The target was a Rieske (2Fe-2S) protein from Acinetobacter, possibly a single domain of it, with this sequence: MQAHSLISWSSLKPLQPAYALAVNVDLMVLRLEDDDAEQVVVMYGRCQHRGALMADAHIQGDKIVCGLHGSHYIYKTGINPRYLNKNLQKFKAWGRERSGFCRFRRN

Its site consisted mostly of loops, with some adjoining strand, and mixed hydrophobic side chains with charged ones. The binder was a 123-residue nanobody, numbered sequentially rather than by an antibody scheme, which started as: QVQLQESGGGLVQAGGSLRLSCTASGRTLILLIAGWFRQAPGKEREFVATVFWSNGGADYADSVKGRFTISRDNAKNTVYLQMNSLKPEDTAVYYCAAVGHSPYDEDTLHLYWGQGTQVTVSS

This is the structural model for those sequences.
Amino acid sequence: MQAHSLISWSSLKPLQPAYALAVNVDLMVLRLEDDDAEQVVVMYGRCQHRGALMADAHIQGDKIVCGLHGSHYIYKTGINPRYLNKNLQKFKAWGRERSGFCRFRRN
Amino acid sequence: QVQLQESGGGLVQAGGSLRLSCTASGRTLILLIAGWFRQAPGKEREFVATVFWSNGGADYADSVKGRFTISRDNAKNTVYLQMNSLKPEDTAVYYCAAVGHSPYDEDTLHLYWGQGTQVTVSS
């Protein structure tokens, strides 16, 4: 499984969704707070209802909320609690502060 | 292979109560969320309630809020729907659904559905 560079680590602010494009897939990249056990979440970057970019969404508690129709997903799992068939695929991801890049691996 | 088995459906008079159960069995699955959806004849399947496995947090459709209560028993891999103050418009096939992952791949989510149980509420 190949790892892919996504985005400069220094461009990411905690809990601020960011856009990346890799292997022809729109992705949402979310840097977590420094005290979190995970550094970063990477998921499929399009809302399942109408394809809005999740990088344009906002964070509310443990959820990422699409602004167009208010669809929401638990950002650590990708689960939509009201539409269980509308999950967003999450990918293994990590950051490297000294190298300056966030990277991910396709499952 | 994970199987969801519903039980507790049936015929009940308006104003009555029923309790649905749904038990997951089969290969090991770490459950994250489970819930109930329903489908009346000629209508699309609609959300009723879901509960998070870890903390018991629940969400409800507006049409059932205050009348239905979802819960789960982690030790029995079972989700319950207590349905009180039933109305004829609650008549539907009720489907259990669950989402989880294997212990070896927590990023790949699997959705499972039960076969459905009929609830009929007469006037």

All structures and effects came from computation, by comparing predicted interfaces, and none was measured. At the start, the target's Ile79, Pro81 and Leu84 formed a hydrophobic patch contacted by residues from all three CDRs and the framework. The target's Arg82 lay against CDR2 and the framework, while its Lys90 and Lys92 faced CDR3.

The first mutant, L111W in CDR3, was predicted to diminish binding greatly. The binder's Leu111 had rested against the target's Leu84 and Asn85, and with tryptophan there, the complex could not be modelled reliably. The large, rigid indole probably needed more room than this spot offered.

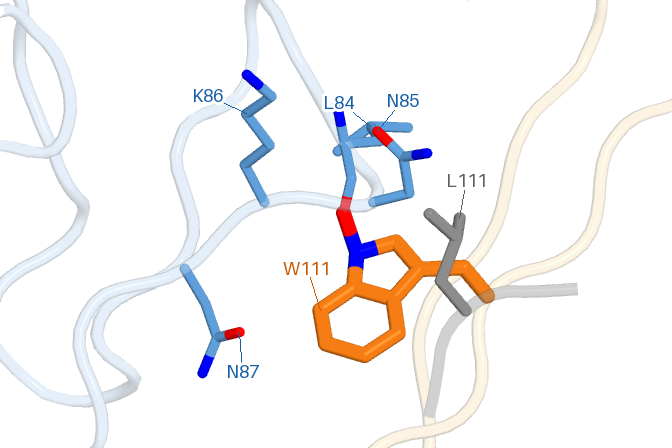
L111W beside the target's Leu84 and Asn85, with the old side chain in gray, the new one in orange and target residues in blue. The close-ups each come from a single predicted structure, whose polar contacts are dashed; some don't hold up in repeat predictions, and the text doesn't count them.

D105N, also in CDR3, was predicted to be neutral. Asp105 had only grazed the target's Lys92, and asparagine made no lasting contact. The binder's Asp107 also stopped leaning on the target's Lys90. The charge at 105 apparently contributed little, so the starting sequence stayed.

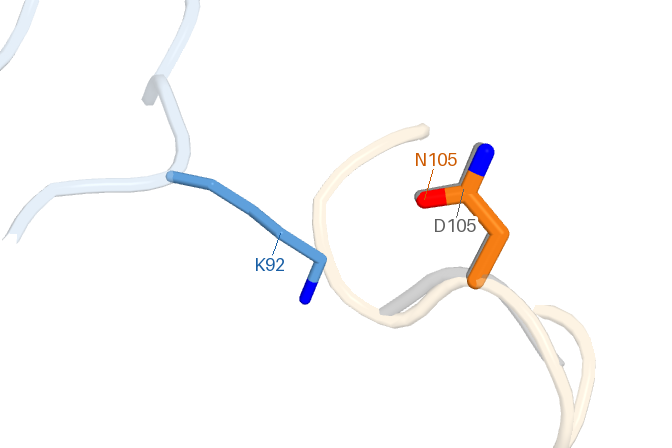
D105N with the target's Lys92.

With I33F in CDR1, predicted binding was sharply reduced. Ile33 had touched the target's Ile79, Pro81 and Leu84 together, whereas the mutant had no dependable placement on the target. Both side chains are hydrophobic, which suggested that shape mattered here.

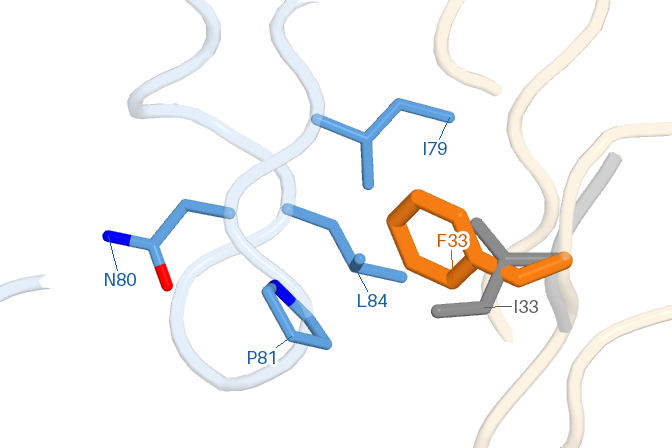
I33F laid onto the earlier design's pose, near the target's Ile79, Pro81 and Leu84.

The CDR3 swap D107L improved predicted binding. Asp107 had formed salt bridges with the target's Lys90 and Lys92 and a backbone hydrogen bond to Gln89. Leucine gave these up and lay against Lys90, Phe91 and Lys92. Exposed salt bridges often yield little because water competes for the charges, so covering the phenylalanine and the lysines' hydrocarbon stems may have been worth more. This mutant became the best design so far, and Leu107 was carried forward.

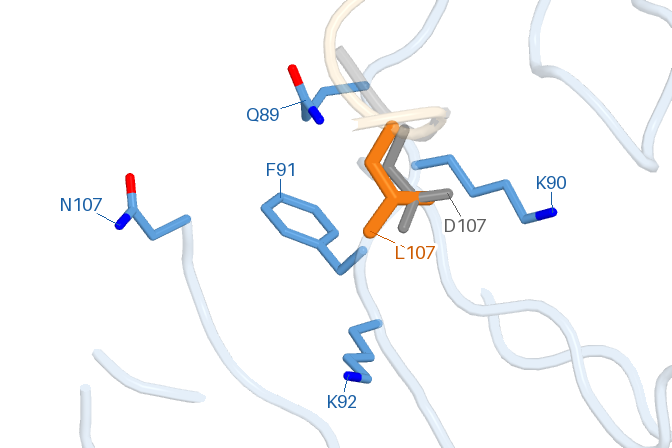
D107L among the target's Gln89, Lys90, Phe91 and Lys92.

I33L, in CDR1, was expected to hurt. Leucine kept the target's Pro81 and Leu84 but lost Ile79. The binder's Val99 picked up Ile79, yet its Thr50, Phe52 and Asp59 lost close contact with Leu84, Pro81 and Arg82, respectively. Merely moving the side chain's branch point seemed enough to loosen the surrounding fit.

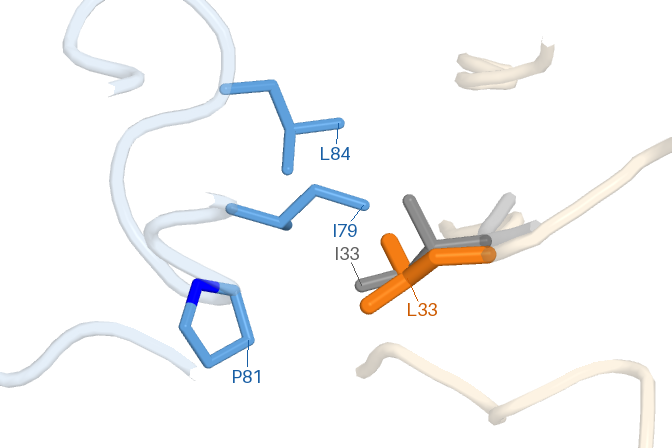
I33L with the target's Ile79, Pro81 and Leu84.

In CDR2, D59G was predicted to be strongly deleterious. Asp59 had lain against the target's Arg82 and formed a salt bridge with it, and the glycine mutant could not be positioned with any certainty. Glycine removes the charge and frees the backbone, and either could have been responsible.

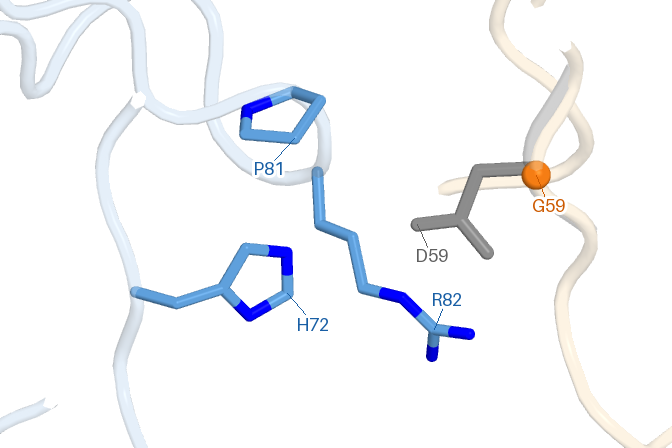
D59G laid onto the earlier design's pose, near the target's His72, Pro81 and Arg82.

Predicted binding was reduced by L111M in CDR3. Methionine touched the same target residues as leucine, Leu84 and Asn85, so the contacts did not explain the drop. Together with the tryptophan result, it hinted that this position preferred leucine's compact, branched shape.

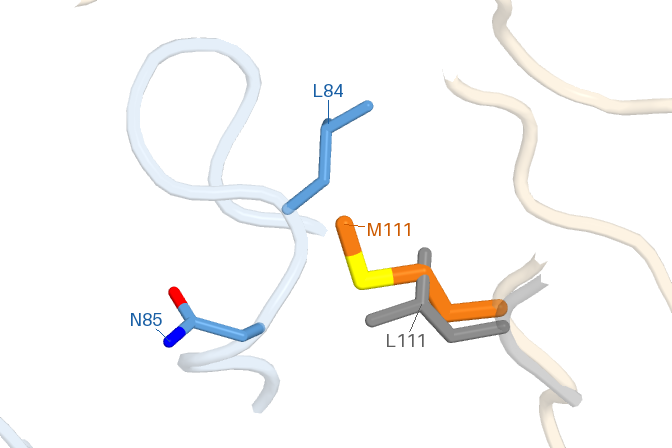
L111M with the target's Leu84 and Asn85.

D59Q, in CDR2, was predicted to diminish binding severely. Glutamine can form hydrogen bonds but could not reproduce the aspartate's salt bridge to the target's Arg82, and no reliable complex emerged. Since glycine and glutamine both lack the negative charge, its loss was the simplest explanation for both results.

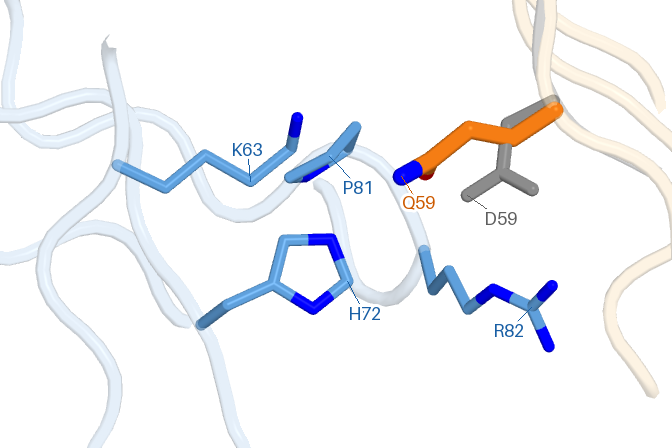
D59Q laid onto the earlier design's pose, near the target's Lys63, His72 and Arg82.

The swap P103L in CDR3 left predicted binding essentially unchanged. Neither proline nor leucine made a persistent contact with the target, so the added hydrophobic surface presumably had nothing to cover. The swap was not kept.

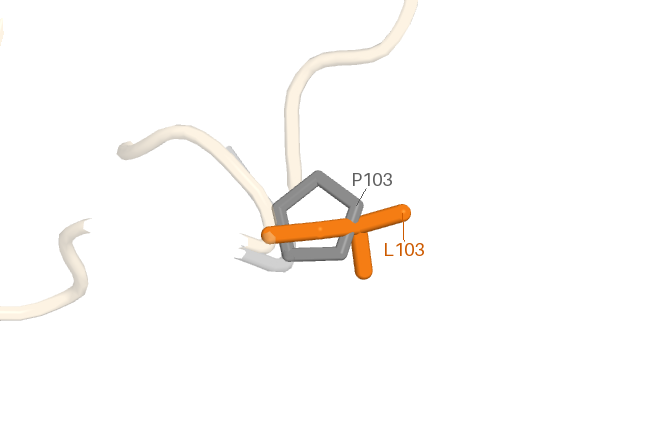
P103L, with no target residue close enough to be drawn.

V99H, near the start of CDR3, was predicted to be deleterious. Val99 had sat against the target's Leu84. Histidine instead hydrogen-bonded to that residue's backbone and reached Asn87, while the binder's Thr50 lost touch with Leu84. The new polar contact apparently did not repay the poorer hydrophobic cover of that leucine.

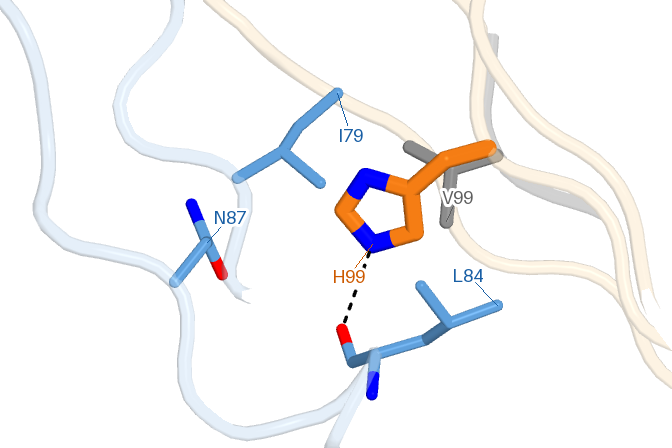
V99H with the target's Ile79, Leu84 and Asn87.

The CDR2 mutant T50I had reduced predicted binding. Thr50 had hydrogen-bonded to the backbone of the target's Pro81 and touched Leu84. Isoleucine, which has no hydroxyl, made only nonpolar contact with Pro81. The binder's Val99 gained Ile79, but its Asp59 sat less closely against Arg82. The missing hydrogen bond was a likely cause.

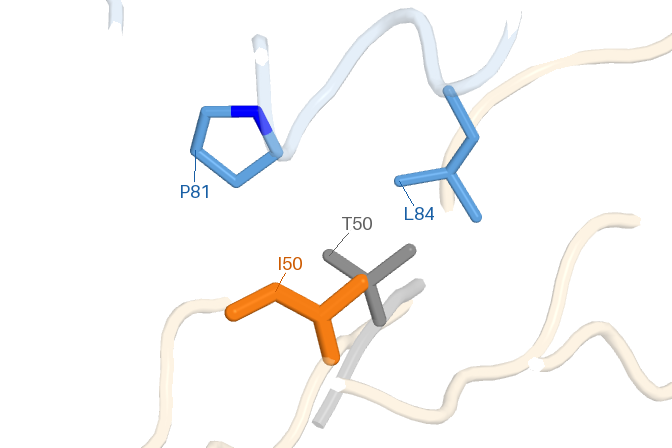
T50I with the target's Pro81 and Leu84.

At the same position, T50M was expected to hurt badly. Methionine likewise touched Pro81 without the hydrogen bond or the Leu84 contact. The shifts at the binder's Val99 and Asp59 recurred, and this time its Phe52 also lost Pro81. A longer side chain may have pushed the surfaces apart, adding to the cost of losing the hydroxyl.

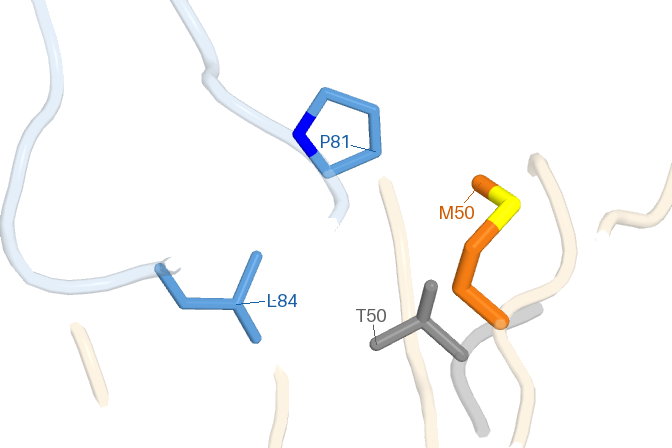
T50M with the target's Pro81 and Leu84.

I33F was tried again, now alongside Leu107, and predicted binding was greatly reduced. In place of Ile33's contacts with the target's Ile79, Pro81 and Leu84, there was once more no trustworthy arrangement of the complex. The change in CDR3 had evidently not made a ring acceptable in CDR1.

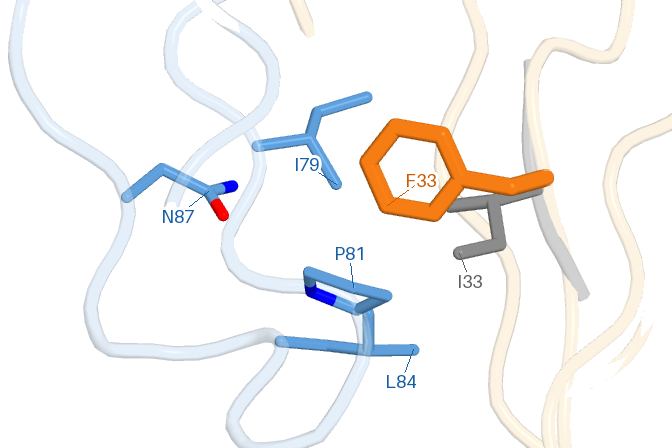
I33F laid onto the earlier design's pose, near the target's Ile79, Pro81, Leu84 and Asn87.

L109S in CDR3 was predicted to be highly deleterious. Leu109 had contacted the target's Ile79 and Asn87, and with serine the nanobody's position became uncertain. A small polar side chain probably could not shield Ile79 as leucine had.

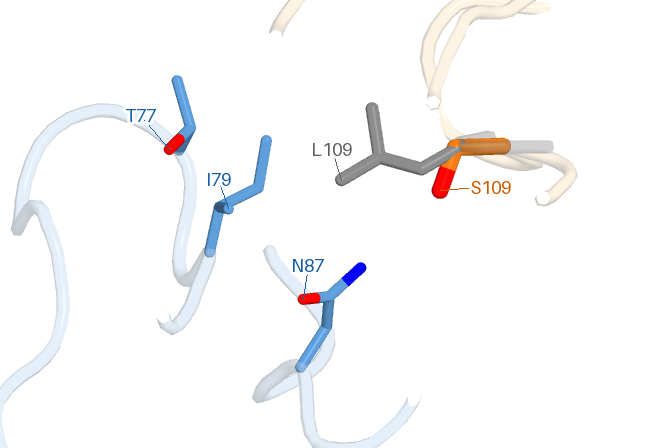
L109S with the target's Thr77, Ile79 and Asn87.

F52R in CDR2 was predicted to boost binding. Phe52 had rested on the target's Ile74 and Pro81. Arginine kept Ile74, let go of Pro81 and formed a salt bridge with Asp62, although it came close to the like-charged Lys63. The binder's Asp59 switched its salt bridge from Arg82 to that lysine and touched Pro81, while its Leu32 gained the target's Thr77. Arginine's long stem and charged tip seemed to suit a spot where hydrophobic and acidic residues met, and Asp59 may have offset the repulsion from Lys63. With Leu107 and Arg52, this mutant became the best design so far.

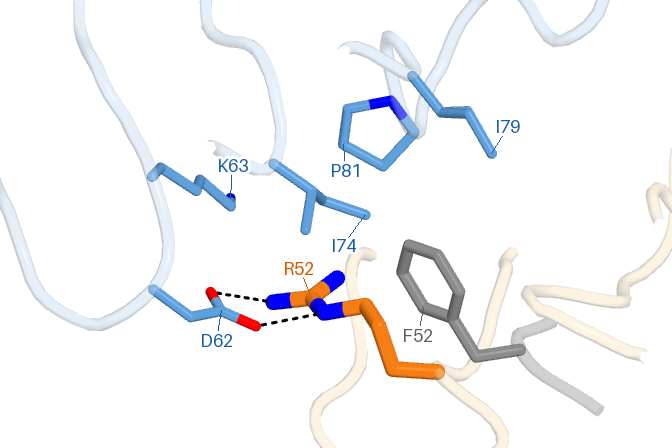
F52R among the target's Asp62, Lys63, Ile74 and Pro81.

On this background, the CDR1 swap I33F was predicted to diminish binding steeply. This time a complex could be modelled, in which phenylalanine kept the target's Ile79 and Pro81 but traded Leu84 for Ile74. The binder's Arg52 lost Ile74 and moved away from Lys63, its Leu32 lost Thr77, and its Asp59 regained the bridge to Arg82. The ring appeared to crowd its neighbors, consistent with a position best fitted by isoleucine.

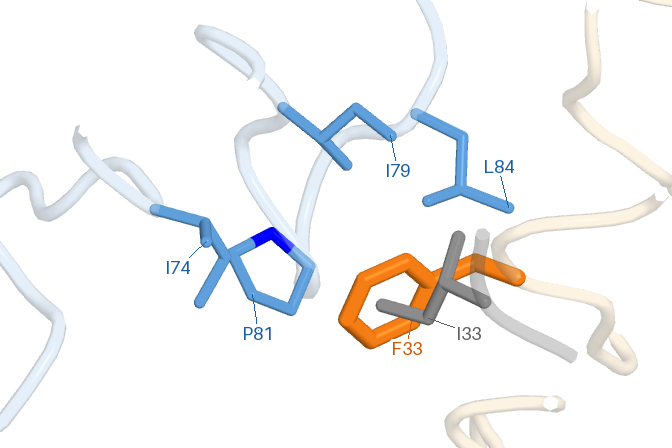
I33F with the target's Ile74, Ile79, Pro81 and Leu84.

Predicted binding fell with L109D in CDR3. In the best design so far, Leu109 lay against the target's Ile79, whereas aspartate only brushed Thr77, Ile79 and Asn87. As with serine, a polar group seemed a poor partner for that isoleucine.

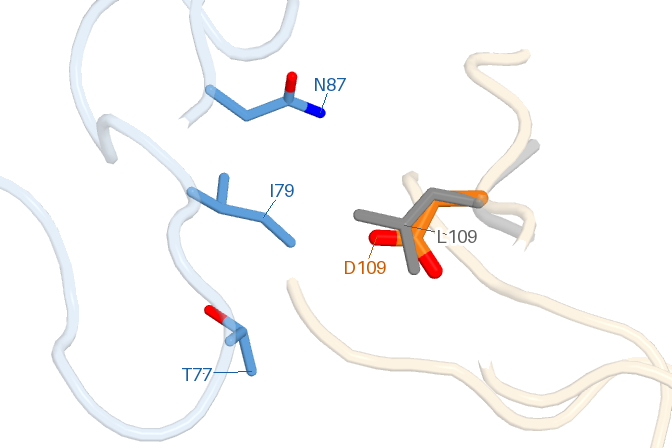
L109D with the target's Thr77, Ile79 and Asn87.

R52W, in CDR2, was expected to hurt. Tryptophan covered the target's Ile74, Ile79 and Pro81 but gave up arginine's salt bridge to Asp62. The binder's Asp59 returned to Arg82 from Lys63 and Pro81, and its Leu32 lost Thr77. Both aromatic residues tried here fared worse than arginine, suggesting that the charge pairing outweighed broader hydrophobic contact.

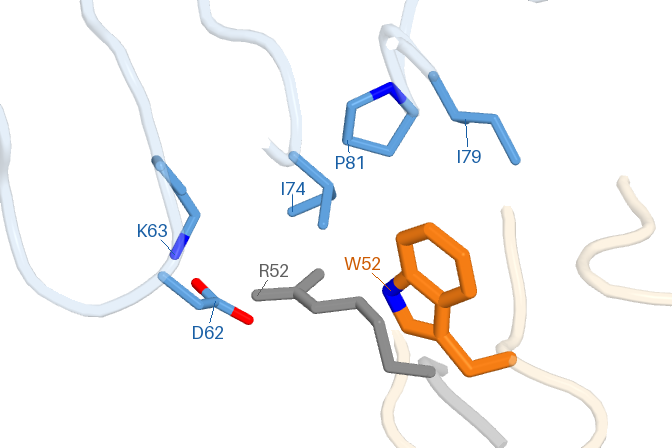
R52W among the target's Asp62, Lys63, Ile74, Ile79 and Pro81.

The best design overall carried two swaps, D107L and F52R. Its predicted binding was greatly improved over the start, although the modelled interface was only moderately confident. Its sequence was: QVQLQESGGGLVQAGGSLRLSCTASGRTLILLIAGWFRQAPGKEREFVATVRWSNGGADYADSVKGRFTISRDNAKNTVYLQMNSLKPEDTAVYYCAAVGHSPYDELTLHLYWGQGTQVTVSS

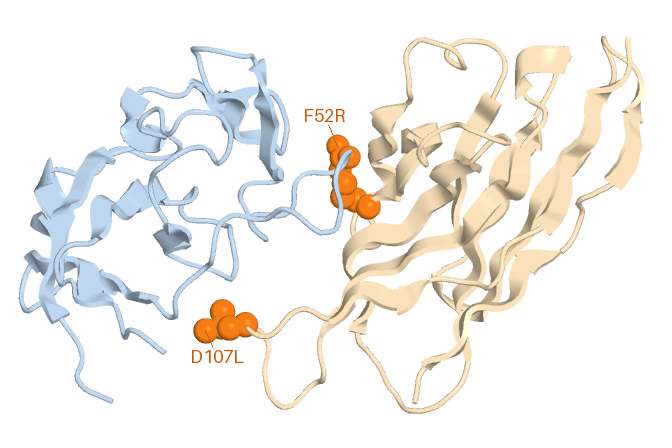
The whole final complex, with the target in pale blue, the binder in pale orange and the side chains changed by F52R and D107L as orange spheres.

The predictions favored a binder that covered the target's Ile79, Pro81 and Leu84 with closely fitted aliphatic side chains: Ile33, Val99, Leu109 and Leu111. They disfavored the bulky rings tried at 33 and 111, polar residues at 99 and 109, and even the conservative swaps I33L and L111M. At 50 they favored a small hydrogen-bond donor, threonine, for the backbone of the target's Pro81 over larger hydrophobic residues. The binder's Leu32, Phe37, Phe47 and Tyr60 also contacted the target but were never varied.

Around that core, the predictions favored arginine over aromatics at 52, reaching the target's Asp62, and a negative charge at 59 to pair with Lys63 or Arg82. At 107 they preferred leucine against the target's Lys90, Phe91 and Lys92 to an aspartate bridging the lysines. The swaps at 103 and 105, with little or no target contact, made no appreciable difference. What the target appeared to want was a snug hydrophobic center held by a backbone hydrogen bond, complementary charges along CDR2 and a nonpolar side chain beside its Phe91.